# Reshaping a minibinder for an HxlR-type protein

The target is a bacterial HTH hxlR-type domain-containing protein.

Target sequence: MKRKSELPDCPIATTVALIGSKWKLLIIRNLMKRNWRFNELQRSLDGISQKVLTDSLRQLCDDGIVFRKDYRTNPPKVEYGMTDLGKELLQVLKSMEKFGEYYQSL

Starting binder: SEEEERREELRAMFYLIGGFAFTMIEELEESGKDKEDEEELKKLLKELIEAFERGEPEELEEALQRVLEAMQKIAQ

Co-folded model of the target and the binder:
């Protein structure tokens, strides 16, 4: 009941608060393409520690941006992916690319 | 190192906040309304780009904050 009251009123500030981290943005970029296992993500994100990846994924899951799916198999299989809410962030990634192209043209 | 991580975080924020500002400027230009807001945001984005190129973390943080605050006011 207090989750929405804990977020900034401005949608831009809310988005910055939710994903305004290098690692969260890189995780989201990868998860937009497909679902990933933890170790695959860690190998893809050069330099990320297990603790930082764990914390980042936990926060993204808590915020409803990412899901974690445990298939409950032997050997264990767990994957992370984008929720429907999380997929709405594709437009944000595109705006970053567009600005990046503009900046590079200067 | 802690300094390298700070620099990478600020770089990520540069593209995130810069992207929001760039999009908002385009919207203001298309609407033809709020010309003062459009010019202020353009000025702040130019200052943000200059701060990013100078590479001083504290200066960049300040420029990021100014752009974010301006966008928040415009969106209200």
């Amino acid at each position: 009941m207090k989750r929405k009251s804990e977020l900034p009123d401005c949608p831009i500030a809310t988005t910055v608060a939710l994903i305004g981290s290098k690692w969260k943005l890189l995780i989201i970029r990868n998860l937009m393409k497909r679902n990933w296992r933890f170790n695959e993500l860690q190998r893809s994100l050069d330099g990320i520690s297990q603790k930082v990846l764990t914390d980042s994924l936990r926060q993204l899951c808590d915020d409803g941006i990412v899901f974690r799916k445990d298939y409950r198999t032997n050997p264990p299989k767990v994957e992370y992916g984008m929720t429907d809410l999380g997929k709405e962030l594709l437009q944000v990634l595109k705006s970053m690319e567009k600005f990046g192209e503009y900046y590079q043209s200067l | 190192s802690e300094e390298e991580e700070r620099r990478e975080e600020l770089r990520a924020m540069f593209y995130l906040i810069g992207g929001f500002a760039f999009t908002m400027i385009e919207e203001l230009e298309e609407s033809g309304k709020d010309k003062e807001d459009e010019e202020e945001l353009k000025k702040l984005l130019k200052e943000l780009i200059e701060a990013f190129e100078r590479g001083e973390p504290e200066e960049l943080e300040e420029a990021l904050q100014r752009v974010l605050e301006a966008m928040q006011k415009i969106a209200q």

All structures and binding effects here are computed rather than measured, so they may be mistaken.

## 1. Glu8Trp, Met13Gln and Phe20Tyr

Glu8Trp, Met13Gln and Phe20Tyr give a mutant inferior by the score, so the starting binder remains the working design. Trp8 adds target Ser21 to the existing Lys22 contact, but Gln13 only grazes target Val16, where methionine covered Val16 and Gly20. Tyr20 keeps target Ile12 and loses Thr15 and Val92. Its hydroxyl may suit this largely nonpolar patch poorly, though no change is tested alone.

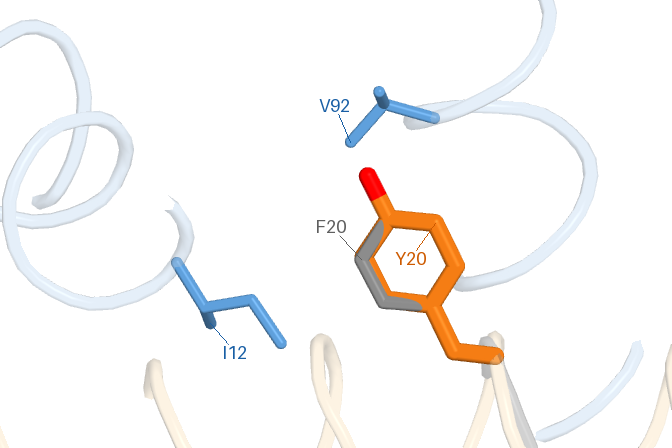
Phe20Tyr near target Ile12 and Val92, with the old binder laid onto the new pose, the old side chain gray, the new one orange and target residues blue. Dashes in these pictures mark polar contacts in a single prediction; the text counts only contacts that most of the models share.

## 2. Met13Gln and Gln72His

Paired with Gln72His, Met13Gln is superior by the score, and both changes enter the working design. Gln13 holds target Val16 without methionine's reach to Gly20, while His72 retains target Cys10 and gives up Ala13. The contacts do not explain the gain.

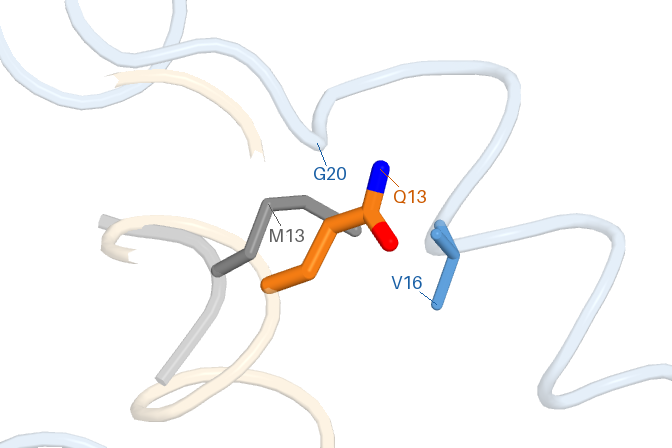
Met13Gln beside target Val16 and Gly20.

## 3. Leu45Met and Glu53Asp

Leu45Met with Glu53Asp leaves the score about level, and neither is kept. Methionine lies against target Phe99 as leucine does, and the shorter aspartate preserves both the packing and the hydrogen bond with target Tyr103. Binder Tyr15 loses a contact with that same tyrosine, without evident net cost.

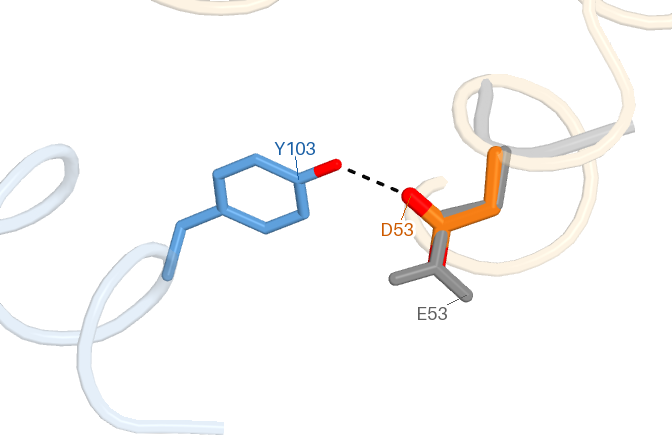
Glu53Asp next to target Tyr103.

## 4. Phe20Met and Phe22Tyr

The mutant carrying Phe20Met and Phe22Tyr is comparable by the score and is set aside. Tyr22 retains the ring's contacts with target Lys98, Phe99 and Tyr102. Met20 keeps target Ile12 but loses Thr15 and Val92, while binder Leu16 gains target Ile19. The two lost contacts therefore seem dispensable, at least in this combination.

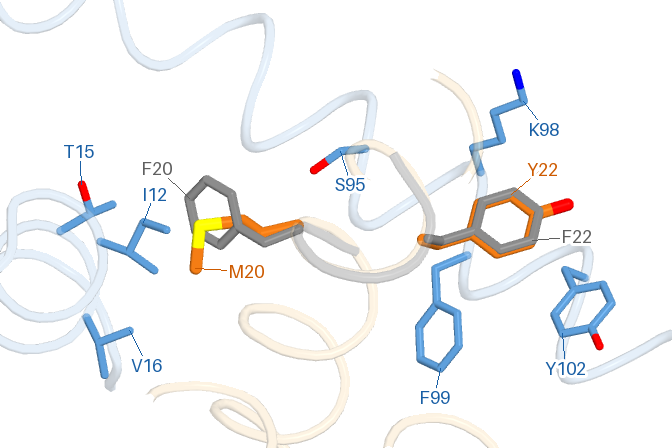
Phe22Tyr and Phe20Met among target Ile12, Thr15, Val16, Ser95, Lys98, Phe99 and Tyr102.

## 5. Glu38Leu and Leu68Val

Glu38Leu and Leu68Val make no real difference to the score, so the working design stands. Position 38, in the binder's second helix, has no lasting contact with the target as either residue. On the third helix, valine still reaches target Ile12, suggesting that a smaller hydrophobic group suffices there.

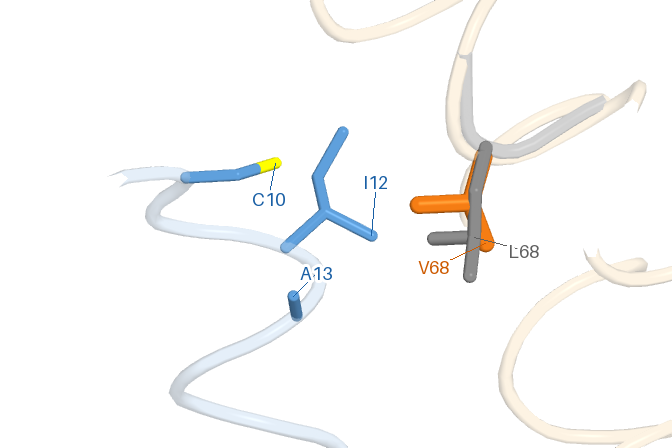
Leu68Val with target Cys10, Ile12 and Ala13.

## 6. Glu9Asn

Glu9Asn alone is superior by the score and is carried forward. In the working design, Glu9 simply rests against target Ser21. Asparagine keeps that contact and hydrogen-bonds to the backbone of target Lys22, as glutamate did in the starting binder. Binder Gln13 also gains packing and a hydrogen bond to the backbone of target Gly20. The shorter, neutral amide probably lets the first helix settle against this loop.

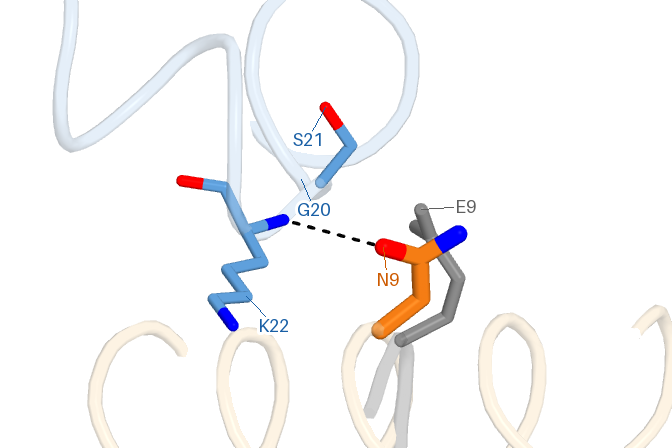
Glu9Asn alongside target Gly20, Ser21 and Lys22.

## 7. Phe20Thr, Ile49Tyr and Leu68Tyr

Together, Phe20Thr, Ile49Tyr and Leu68Tyr are far inferior by the score and are dropped. The mutant cannot be placed reliably, so its contacts are unknown. Beforehand, Phe20 and Leu68 both touch target Ile12, and Ile49 sits against target Phe99, Tyr103 and Leu106. Removing one ring while adding two elsewhere may disrupt both hydrophobic patches.

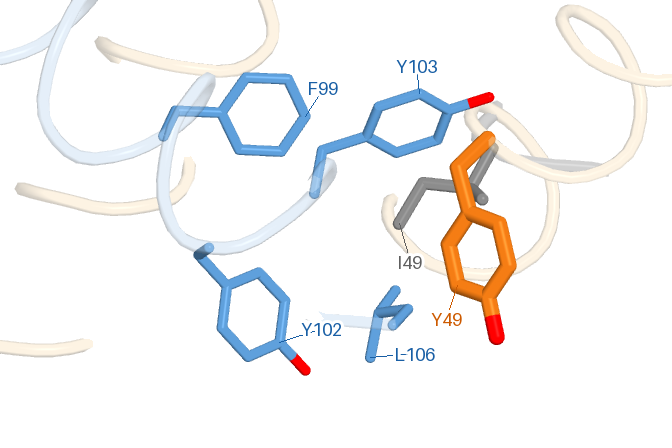
Ile49Tyr with target Phe99, Tyr102, Tyr103 and Leu106.

## 8. Phe52Lys

With Phe52Lys the score is essentially unchanged, and phenylalanine stays. The ring leans on target Tyr103, which lysine only brushes. This contact appears to matter little, perhaps because binder Phe14, Ile49 and Glu53 also engage that tyrosine.

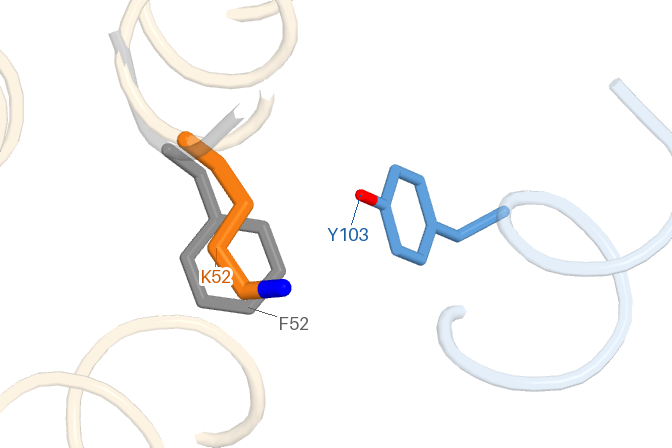
Phe52Lys beside target Tyr103.

## 9. Leu16Phe, Phe20Trp and His72Leu

Combining Leu16Phe, Phe20Trp and His72Leu produces a mutant greatly inferior by the score, which is discarded. No trustworthy binding geometry emerges. In the working design, Leu16 meets target Val16 and Met96, Phe20 meets target Ile12, Thr15 and Val92, and His72 meets target Cys10. Enlarging two side chains one helical turn apart plausibly overfills the middle of the interface.

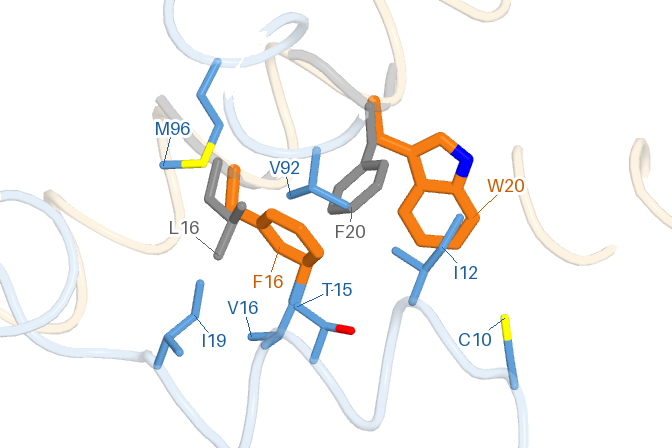
Leu16Phe and Phe20Trp with target Cys10, Ile12, Thr15, Val16, Ile19, Val92 and Met96.

## 10. Gln13Tyr, Tyr15Phe and Phe20Ile

Gln13Tyr, Tyr15Phe and Phe20Ile prove far inferior by the score, and none is retained. Tyr13 still touches target Val16 and Gly20, but the hydrogen bond to Gly20 disappears, as does the one from binder Asn9 to target Lys22. Ile20 keeps only target Ile12.

The mutant does gain contacts, from Phe15 to target Tyr103 and from Leu16 to target Ile19, plus a hydrogen bond from Thr23 to target Ser95. These may fail to offset the lost backbone bonds, or a poor fit of the β-branched isoleucine.

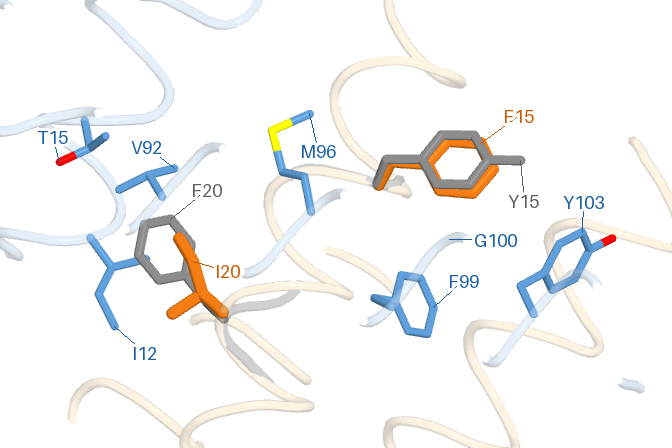
Tyr15Phe and Phe20Ile among target Ile12, Thr15, Val92, Met96, Phe99, Gly100 and Tyr103.

## 11. Ile17Val, Pro57Leu and Ala75Met

The Ile17Val, Pro57Leu and Ala75Met mutant is superior by the score and becomes the working design. Where Ala75 makes no stable contact, methionine reaches target Pro11 and Ile12. Binder Leu16 also picks up target Ile19. Val17 largely withdraws from target Val16, and position 57 stays off the interface. The added hydrophobic coverage by Met75 is a likely explanation, although the changes are not separated.

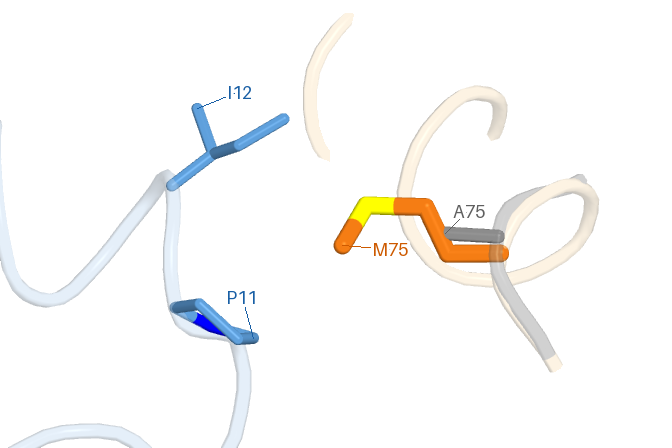
Ala75Met next to target Pro11 and Ile12.

## 12. Tyr15Phe and Leu68Met

Tyr15Phe and Leu68Met score on a par with the working design and are not adopted. Phe15 keeps target Phe99 and Gly100 and adds Tyr103, Met68 stays on target Ile12, and binder Leu16 gains target Thr15. The hydroxyl of Tyr15 looks unnecessary, which points to the other changes as the trouble in mutant 10.

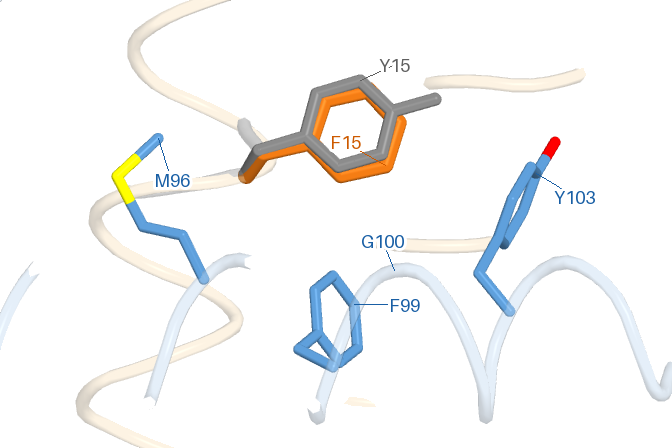
Tyr15Phe with target Met96, Phe99, Gly100 and Tyr103.

## 13. Leu16Trp

Leu16Trp by itself is far inferior by the score, so leucine remains. Leucine nestles among target Val16, Ile19 and Met96, whereas the tryptophan mutant has no dependable placement. The indole is probably too large for this space. That strengthens the suspicion against Leu16Phe in mutant 9, without proving it.

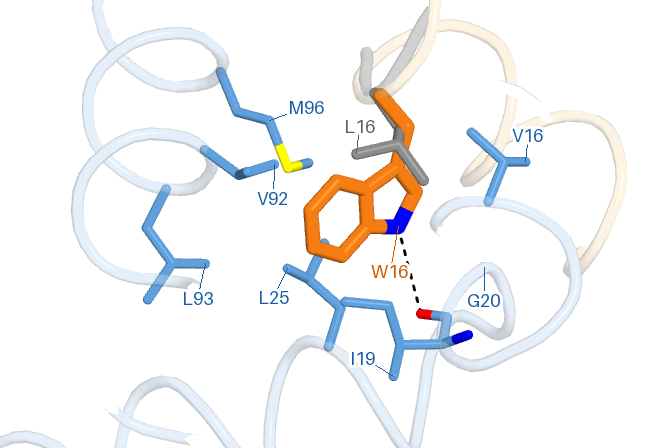
Leu16Trp amid target Val16, Ile19, Gly20, Leu25, Val92, Leu93 and Met96.

## 14. Val17Ile and Leu68Val

After Val17Ile and Leu68Val the score hardly moves, and the working design is unchanged. Isoleucine restores fuller contact with target Val16, and valine again replaces leucine against target Ile12. Since reversing Ile17Val costs nothing evident, it is an unlikely source of the gain in mutant 11.

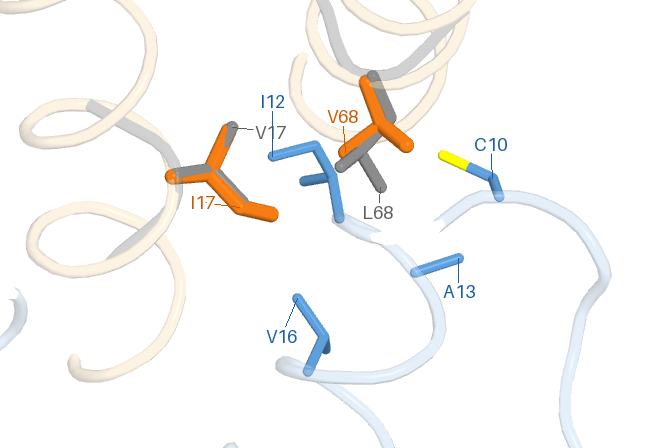
Leu68Val and Val17Ile near target Cys10, Ile12, Ala13 and Val16.

## 15. His72Phe

His72Phe is about equal by the score and is not taken up. Histidine touches only target Cys10, while phenylalanine spreads across Asp9, Cys10 and Pro11. Wider coverage of this partly polar edge brings no predicted benefit.

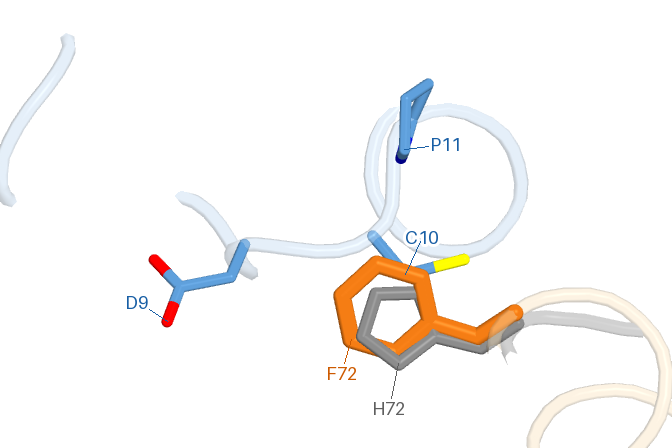
His72Phe beside target Asp9, Cys10 and Pro11.

## 16. Gln13His, Phe22Gln and Met75Asn

Gln13His, Phe22Gln and Met75Asn make the binder inferior by the score and are left out. His13 preserves glutamine's contacts, including the hydrogen bond to target Gly20. Gln22 stays on target Phe99 and bonds to its backbone, but loses Lys98 and Tyr102. Asn75 loses target Pro11 and only skims Ile12, while binder Ala12 gains target Ser21. Trading two hydrophobic side chains for amides is the likely cost, with their shares unresolved.

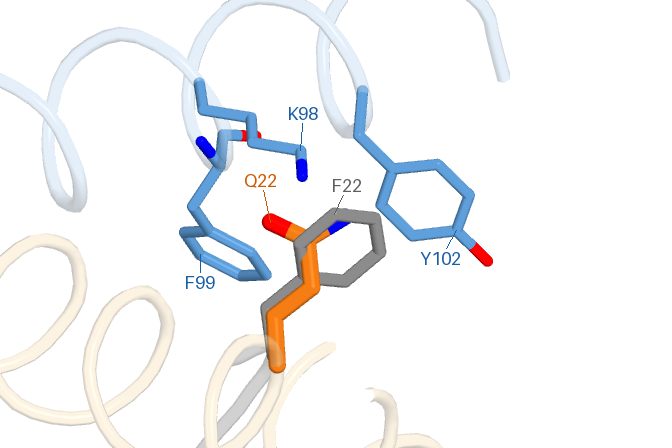
Phe22Gln with target Lys98, Phe99 and Tyr102.

## The final design and what the target wants

The best design is mutant 11, far superior to the start by the score and confidently modelled on the target. It carries Glu9Asn, Met13Gln, Ile17Val, Pro57Leu, Gln72His and Ala75Met.

Final binder: SEEEERRENLRAQFYLVGGFAFTMIEELEESGKDKEDEEELKKLLKELIEAFERGELEELEEALQRVLEAMHKIMQ

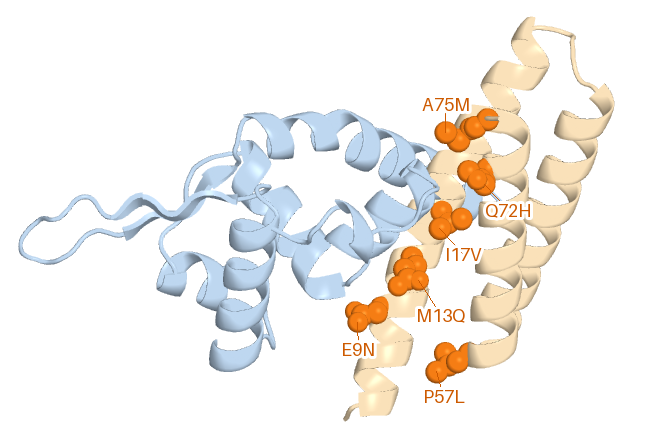
The final complex, with the target pale blue, the binder pale orange and side chains that differ from the start as orange spheres.

The predictions favor a hydrophobic center of carefully matched size on the binder's first helix. Leu16 fits against target Val16, Ile19 and Met96, and Phe20 against target Ile12, Thr15 and Val92. Methionine appears tolerable at position 20, whereas tyrosine, threonine, tryptophan and isoleucine occur only in inferior mutants, always alongside other changes.

Around target Phe99 and Tyr103, the modelled interface uses binder rings at 14, 15 and 22 and aliphatic side chains at 45 and 49. Either phenylalanine or tyrosine seems to serve at 15 and 22. Binder Glu26 forms a salt bridge with target Lys98, and an acidic residue at 53 hydrogen-bonds to target Tyr103.

Toward the edges, the predictions favor binder Asn9 and Gln13, whose amides bond to the target backbone at Lys22 and Gly20, and probably a long nonpolar side chain at 75 to reach target Pro11 and Ile12. Binder positions 52, 68 and 72 allow some variety. The clearest thing to avoid is a bulky ring at binder position 16, followed, less certainly, by losing those backbone hydrogen bonds or placing polar amides at 22 and 75.